# Shaping a nanobody against acylphosphatase

Target, acylphosphatase from Bacillota: MVLRYHMLVSGLVQGVGFRYFVWQNALRLHLTGWVKNLDSGDVELEAEGPADQLDTFIKQVEKGSRFSRVEFVKVDAIEPTHSHSFEILN

Starting nanobody, numbered sequentially along the chain: QVQLVESGGGLVQPGGRLRLSCAASGFTSLPDGMQWYRQSPGTERELVAAIPMRSPFTDYGDSVKGRFTISRDNAKTTVYLEMNSLKPEDTATYYCSAFYNGLDYWGRGTQVTVSS

This is the structural model for those sequences.
């Protein structure tokens, strides 16, 4: 079953390679979607794929990259868009 | 066998510039992304710059934004780091890394020392 999640990530998550970390993990799991920095200091992303791969991905995002410190992740289910790539938007 | 070979490090005065190169060989196709990391003694390795090999996106650590530029030459499977306005705190071993089919590959590093 293909699902799509919108995620908002708060913490020390900008300027520490976190978007590139997200991109790498999405590619490892064959997920599609996008990731971007927000002016608030948060990172926003959408990821689409099989439910089990998305569950693994969410856990990786919650753990964060080496220099990041993820404080909170808000996850919301949204309609799949049938995207074909994973992109870093900014 | 996969190899990542960094070059271009050295001793430079504050305000100076250097250009690092990383030539990758032994991959059967272009890596998904390539990166520069750095590490000083007593610190953790930190991301300096990253470039997906098939998109225009580039990413930088906050401490180097505006001073360092990553670029690529896909025909040579090579990435560069143009380092301008160098500061003593940029002193570190600089490591090249490649992301290929879910795995990270690392070079041996090149030393950059910024000192008067």
């Amino acid at each position: 079953m293909v699902l799509r999640y919108h995620m908002l990530v708060s913490g020390l998550v900008q300027g520490v390679g976190f978007r590139y970390f997200v991109w790498q993990n999405a590619l490892r799991l064959h997920l599609t979607g996008w990731v971007k920095n927000l002016d608030s200091g948060d990172v926003e992303l959408e990821a689409e794929g099989p439910a089990d791969q998305l569950d693994t991905f969410i856990k990786q995002v919650e753990k964060g990259s080496r220099f990041s410190r993820v404080e909170f992740v808000k996850v919301d289910a949204i309609e799949p868009t049938h995207s074909h790539s994973f992109e870093i938007l900014n | 066998q996969v190899q990542l070979v960094e070059s271009g490090g050295g001793l430079v005065q504050p305000g100076g510039r250097l250009r690092l190169s990383c030539a990758a060989s032994g991959f059967t196709s272009l890596p998904d992304g390539m990166q520069w990391y750095r590490q000083s003694p007593g610190t953790e390795r930190e991301l300096v710059a990253a470039i997906p090999m098939r998109s225009p996106f580039t990413d930088y650590g906050d401490s180097v934004k505006g001073r360092f530029t990553i670029s690529r030459d896909n025909a040579k499977t090579t990435v560069y780091l143009e380092m301008n306005s160098l500061k003593p705190e940029d002193t570190a071993t600089y490591y090249c890394s490649a992301f290929y089919n879910g795995l990270d590959y690392w070079g041996r590093g090149t030393q950059v020392t910024v000192s008067s």

All structures and gains or losses in binding described here are computed from predicted interfaces, not measured.

## CDR1 and CDR2 at the target surface

Problem: The binder's G33 only grazes target Y20 and W23, while its F57 rests on target R19, I88 and N90. What happens with G33N and F57I together?

Solution: The modelled interface deteriorates sharply, and the starting design remains the current lead. No reliable pose emerges. Asparagine may crowd the target's rings, or isoleucine may cover too little surface, but this candidate cannot separate the effects.

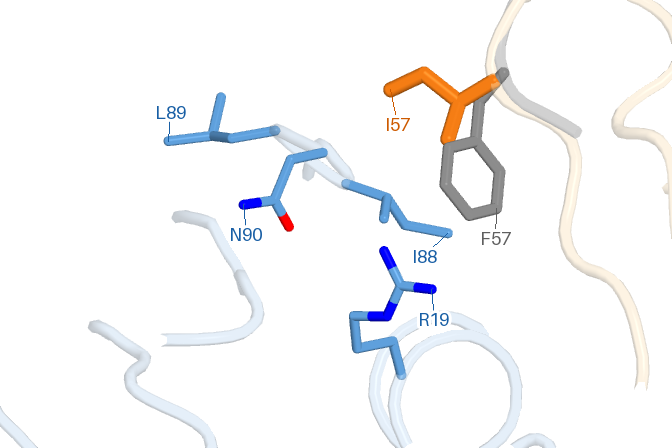
F57I laid onto the earlier pose near target R19, I88, L89 and N90, with the old side chain gray, the new one orange and target residues blue. Each close-up shows one of several predicted models, with close polar atoms joined by dashes; some don't hold up in repeat predictions, and the text doesn't count them.

Problem: In CDR2, binder D59 forms a salt bridge with target R19. How does D59Y fare?

Solution: The modelled interaction gets stronger, and D59Y is carried forward. Tyrosine lies against the target's loop residues V16 and G17. Elsewhere, binder D32 gains contact with target L27, while binder D62 loses its backbone hydrogen bond and packing with target G15. A broad ring on this loop may be worth more than a salt bridge that competes with water.

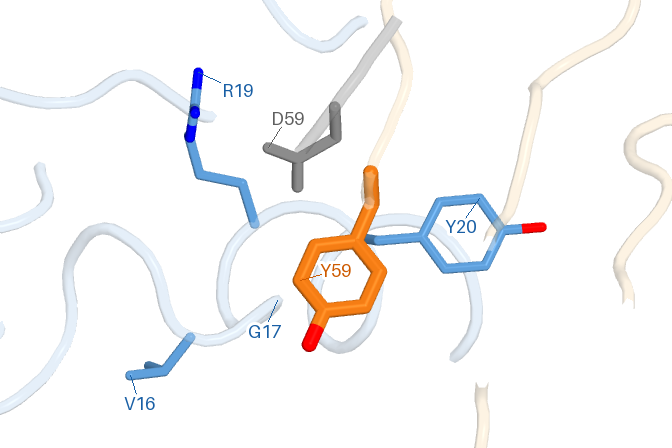
D59Y with target V16, G17, R19 and Y20.

Problem: Binder P52, in CDR2, sits against Y20 and W23 on the target's helix. What does P52F do?

Solution: It is predicted to be severely damaging and is dropped. The model finds no convincing pose, perhaps because a large, rigid ring does not fit where compact proline does.

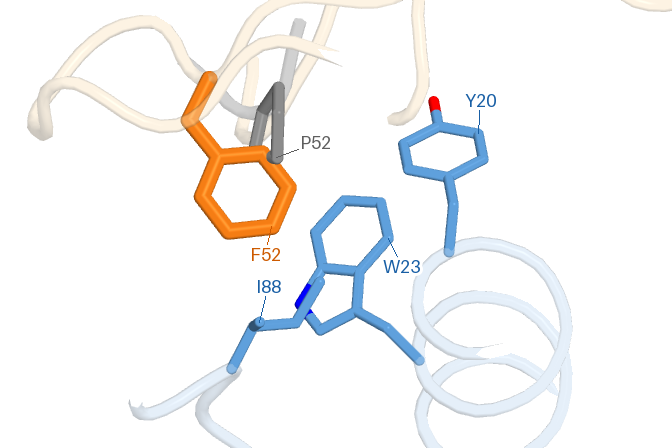
P52F with target Y20, W23 and I88.

Problem: The current lead's Y59 covers target V16 and G17. What is the effect of Y59H?

Solution: The change is expected to reduce affinity, so tyrosine stays. Histidine keeps the contact with G17 but not V16, probably because its smaller, more polar ring is a poorer partner for valine.

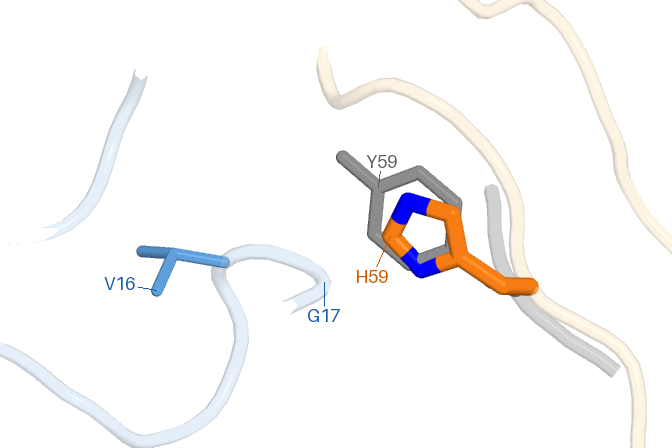
Y59H with target V16 and G17.

Problem: Binder P52 touches target Y20 and W23, and binder Y59 touches target V16 and G17. What follows from P52L with Y59D?

Solution: The modelled interaction gets weaker, and neither change is kept. Leucine holds Y20 and W23 and also reaches target I88. Aspartate, however, merely brushes G17 without restoring the salt bridge, and binder R45 loses its backbone hydrogen bond to target R66. Undoing the earlier tyrosine gain is a likely cost, which leaves leucine's own effect unresolved.

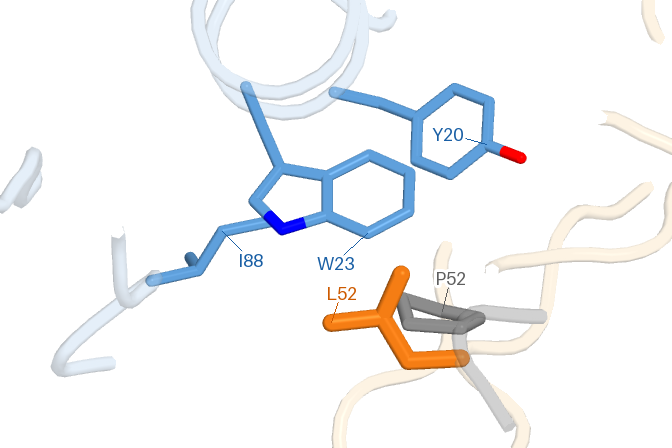
P52L with target Y20, W23 and I88.

Problem: P52G removes the binder's proline ring from beside target Y20 and W23. How does the interface respond?

Solution: It deteriorates greatly in the model, and proline stays. Glycine makes no lasting contact with the target. Binder L47 picks up target Y20, but binder Y59 loses target V16. Removing the ring probably leaves a gap and loosens CDR2.

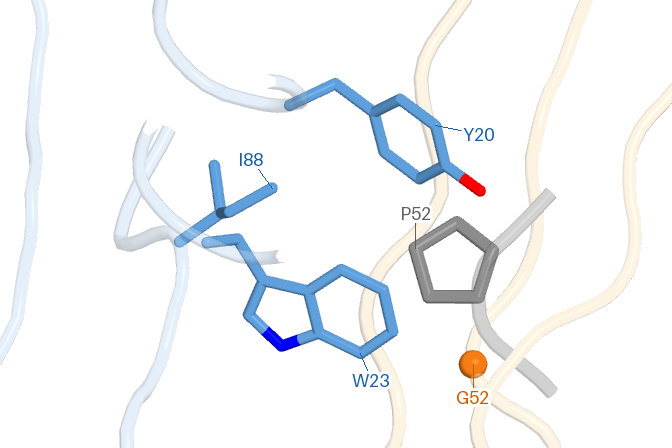
P52G with target Y20, W23 and I88.

Problem: In the current lead, binder F57 lies against target Y20 and I88. What comes of F57D?

Solution: This candidate is computed to be highly unfavorable and is set aside. Aspartate only skims I88 and loses Y20. A short, charged group seems ill suited to this largely nonpolar patch, even with target R19 nearby.

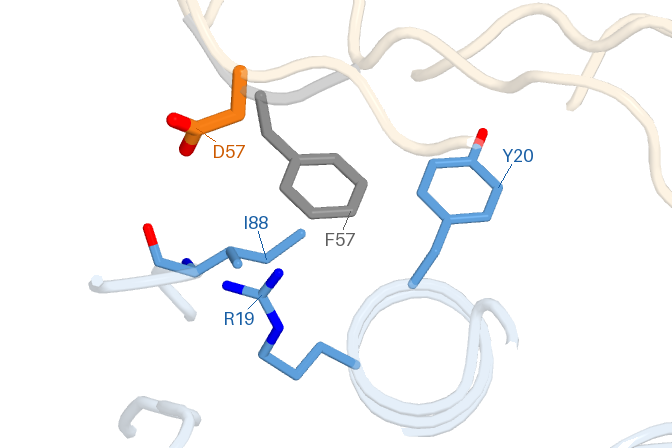
F57D with target R19, Y20 and I88.

Problem: Binder G33 lightly touches target Y20 and W23, and binder F57 contacts target Y20 and I88. How do G33R and F57V perform together?

Solution: The pair is expected to reduce affinity drastically, leaving the current lead unchanged. No dependable pose is found. Arginine may be too long for its space and valine too short for its patch, though either alone might account for the result.

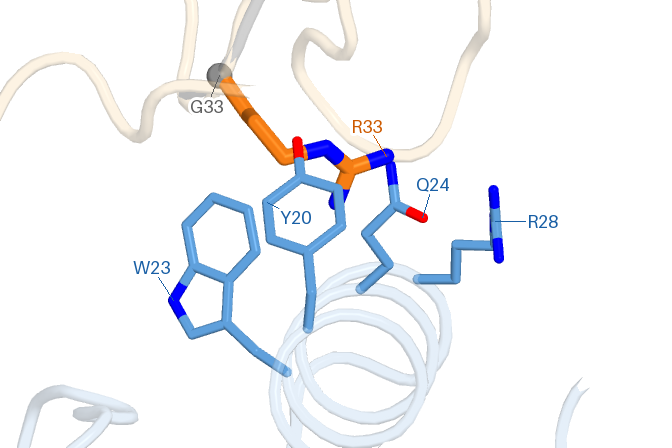
G33R laid onto the earlier pose, with target Y20, W23, Q24 and R28.

Problem: F57L keeps a nonpolar side chain where the binder meets target Y20 and I88. What is the result?

Solution: The modelled interaction gets much weaker, so F57 stays. Leucine touches target I88 and N90 but not Y20. Binder Y59 leaves target V16 and G17 for Y20 and I88, and binder K65 gains a hydrogen bond to the backbone of target G15. The rearrangement suggests that nonpolar character alone cannot replace phenylalanine's flat ring.

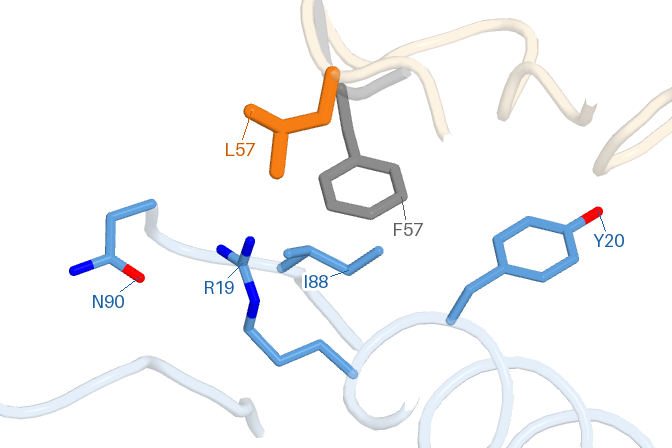
F57L with target R19, Y20, I88 and N90.

## Around the helix residues Y20 and W23

Problem: Binder G33 makes only glancing contact with target Y20 and W23, and binder L103, in CDR3, has no persistent target contact. What do G33A and L103R bring?

Solution: Together they are predicted to be advantageous, and both enter the current lead. Alanine settles against Y20 and W23, while arginine still has no stable partner on the target. Binder Q35 gains a hydrogen bond to target Q24, and binder L47 packs against target Y20. The added methyl group plausibly fills a small gap, but neither change is tested alone, so the credit belongs to the pair.

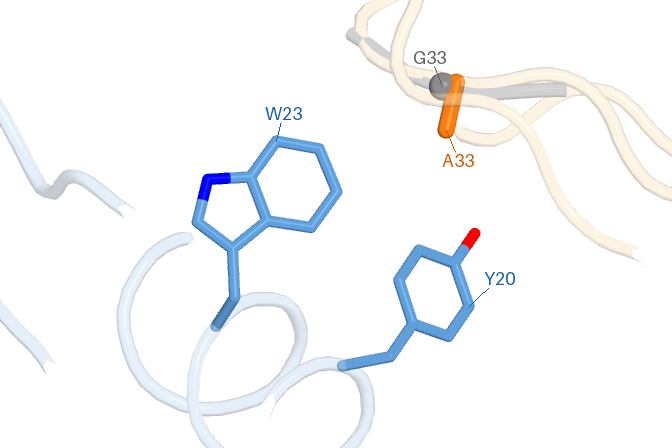
G33A with target Y20 and W23.

Problem: In CDR3, binder F99 spans target W23, Q24, L27 and R28. What happens when F99Y adds a hydroxyl?

Solution: The modelled interface deteriorates badly, and phenylalanine is retained. With no trustworthy pose, contacts cannot explain the loss. The hydroxyl may lack room or be buried without a hydrogen-bond partner.

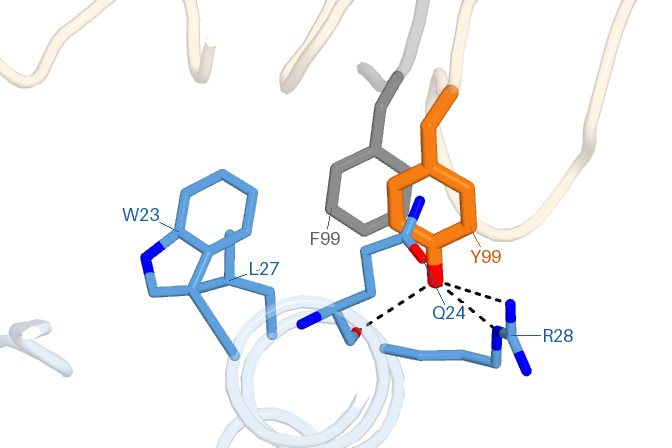
F99Y with target W23, Q24, L27 and R28.

Problem: Binder A33 now rests on target Y20 and W23. How does A33I compare?

Solution: It is computed to be very unfavorable and is discarded. The candidate has no well-defined pose. Since this change comes alone, it suggests that the space beside the target's rings accepts a methyl group but not a bulky, branched side chain.

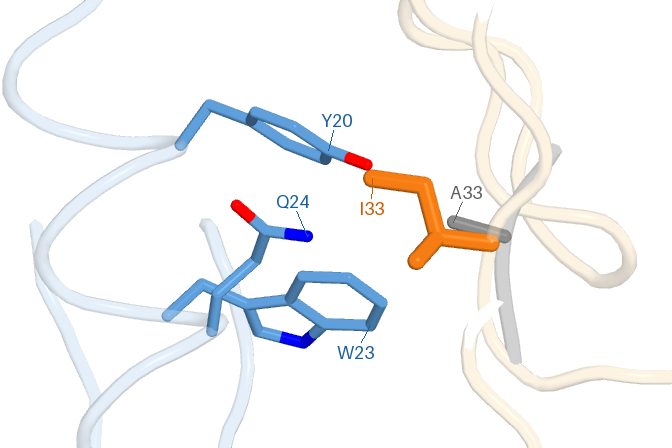
A33I laid onto the earlier pose, with target Y20, W23 and Q24.

Problem: P52D puts an acid where the binder's proline meets target Y20 and W23. What does the model make of it?

Solution: A steep fall in affinity is expected, so the current lead stands. No credible pose results. Burying a carboxylate against aromatic rings would strip away its water with little in return.

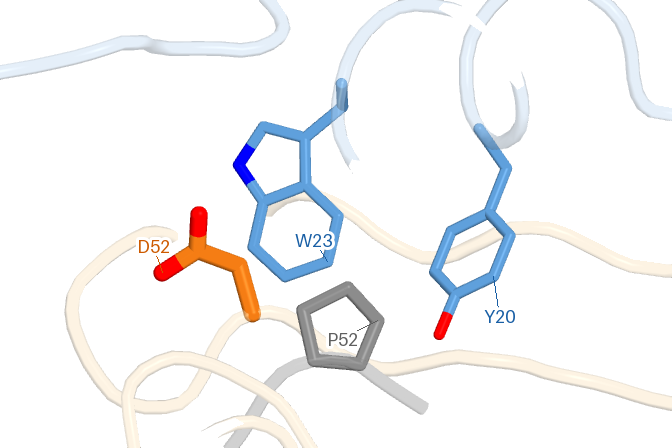
P52D with target Y20 and W23.

Problem: Binder F57 contacts target Y20 and I88, and binder F99 contacts target W23, Q24, L27 and R28. What is the outcome of F57M with F99L?

Solution: The combination is predicted to be heavily damaging, and both phenylalanines stay. Methionine retains only I88, and leucine only Q24 and L27. Each loses an aromatic partner, which probably matters, although their shares of the loss are unknown.

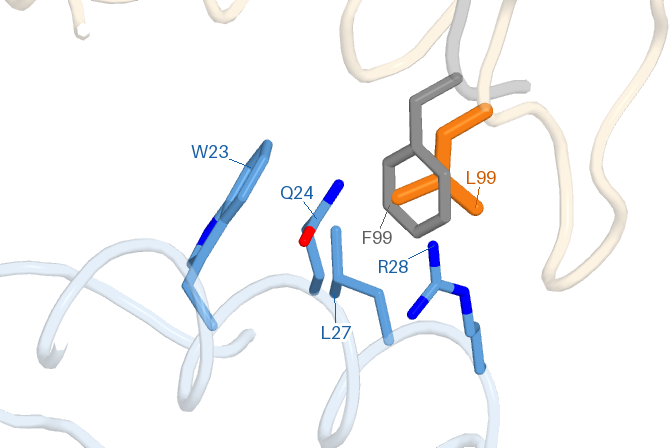
F99L with target W23, Q24, L27 and R28.

Problem: Binder P52 still lies against target Y20 and W23. How does P52I turn out?

Solution: The change is expected to enhance affinity and joins the current lead. Isoleucine keeps both contacts and extends to target I88. A medium-sized aliphatic group seems to fill this space without phenylalanine's bulk or aspartate's charge. Leucine reaches the same residues, but its pairing with Y59D prevents a fair comparison.

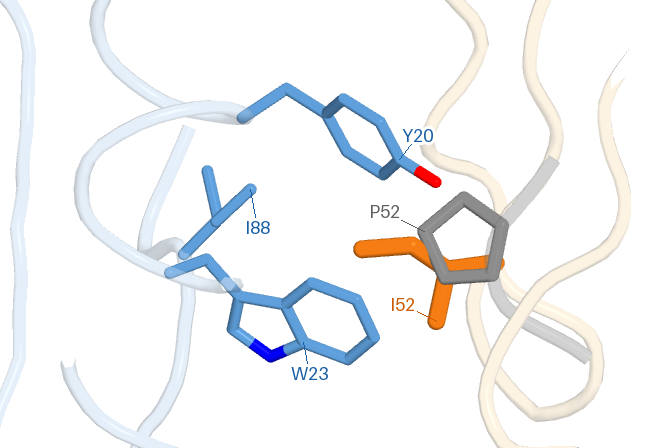
P52I with target Y20, W23 and I88.

## Along CDR2 and CDR1

Problem: F57N places a neutral amide where the binder touches target Y20 and I88. What follows?

Solution: The modelled interaction gets far weaker, and the change is not kept. Asparagine makes only faint contact with target R19, I88 and N90. Together with aspartate and leucine, it suggests that losing the ring is costly whatever the replacement's charge or polarity.

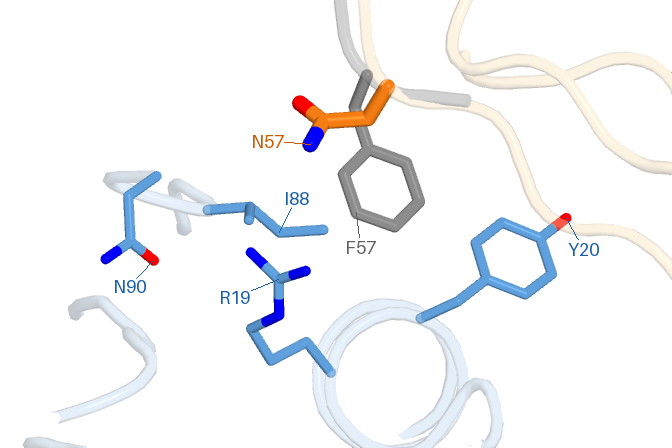
F57N with target R19, Y20, I88 and N90.

Problem: Binder A33 meets target Y20 and W23, while binder Y59 meets target V16 and G17. How does a candidate with A33M and Y59D fare?

Solution: It is computed to be strongly unfavorable, so the current lead holds. The model cannot settle on a pose. Methionine may overfill a tight space while aspartate uncovers the target's loop, but the effects are not separated here.

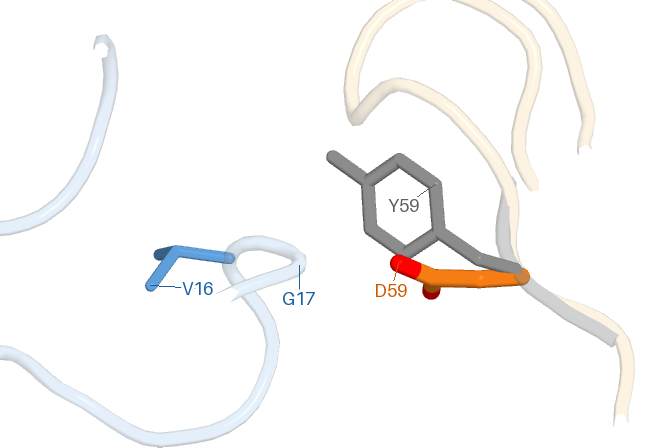
Y59D laid onto the earlier pose, with target V16 and G17.

Problem: In CDR1, binder Q35 packs against target Y20 and hydrogen-bonds to both Y20 and Q24. What does Q35L do?

Solution: The modelled interface deteriorates markedly, and glutamine stays. Leucine still touches Y20 but cannot make those hydrogen bonds, and binder L47 and A50 both lose contact with Y20. The amide probably helps position this tyrosine among its nonpolar neighbors.

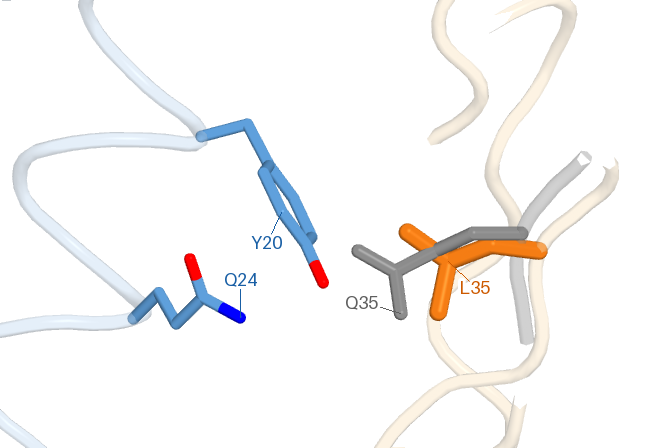
Q35L with target Y20 and Q24.

Problem: Binder S29, in CDR1, has no consistent contact with the target. What is the effect of S29T?

Solution: It is predicted to be tolerated, with essentially no difference, and the current lead keeps serine. Threonine also stays clear of the target, so its extra methyl group presumably has nothing to engage.

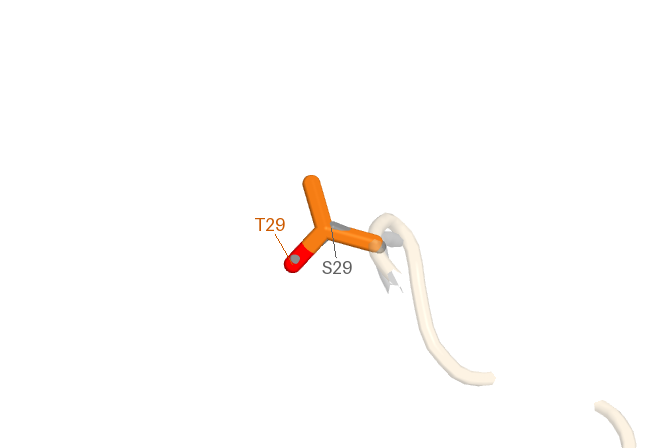
S29T, with no target residue close enough to be drawn.

## The complete interface

The best design overall carries G33A, P52I, D59Y and L103R. Its interface is confidently modelled, and it is predicted to bind far more strongly than the starting nanobody.

Final sequence: QVQLVESGGGLVQPGGRLRLSCAASGFTSLPDAMQWYRQSPGTERELVAAIIMRSPFTYYGDSVKGRFTISRDNAKTTVYLEMNSLKPEDTATYYCSAFYNGRDYWGRGTQVTVSS

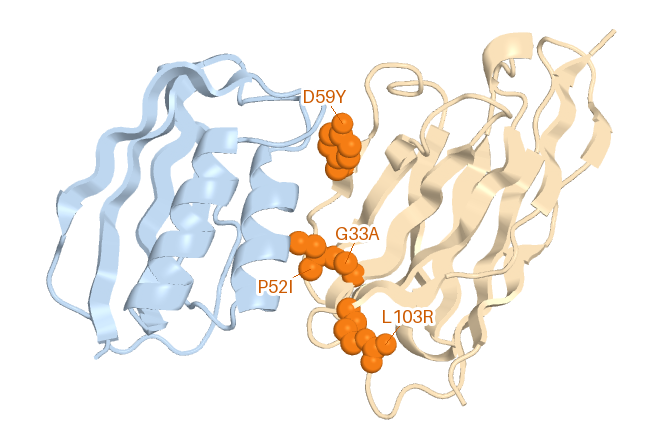
The final complex, with the target pale blue, the binder pale orange and side chains that differ from the start as orange spheres.

The predictions favor close, mostly nonpolar packing around target Y20 and W23. Binder position 33 suits a very small side chain, with alanine present in the best design. Position 52 suits isoleucine, which also reaches target I88. Phenylalanine is preferred at 57, against target Y20 and I88, and at 99, across target W23, Q24, L27 and R28. At 59, tyrosine on target V16 and G17 is favored over histidine or aspartate.

Among polar contacts, the predictions favor keeping binder Q35 for its hydrogen bonds to target Y20 and Q24. The final model also has a salt bridge from binder D104 to target R28 and backbone-mediated hydrogen bonds from binder R45 and K65 to target R66 and G15, though no candidate changes these residues.

The changes to avoid, by these predictions, are added bulk at 33, glycine, aspartate or phenylalanine at 52, loss of the ring at 57, a hydroxyl on F99 and a nonpolar replacement for Q35.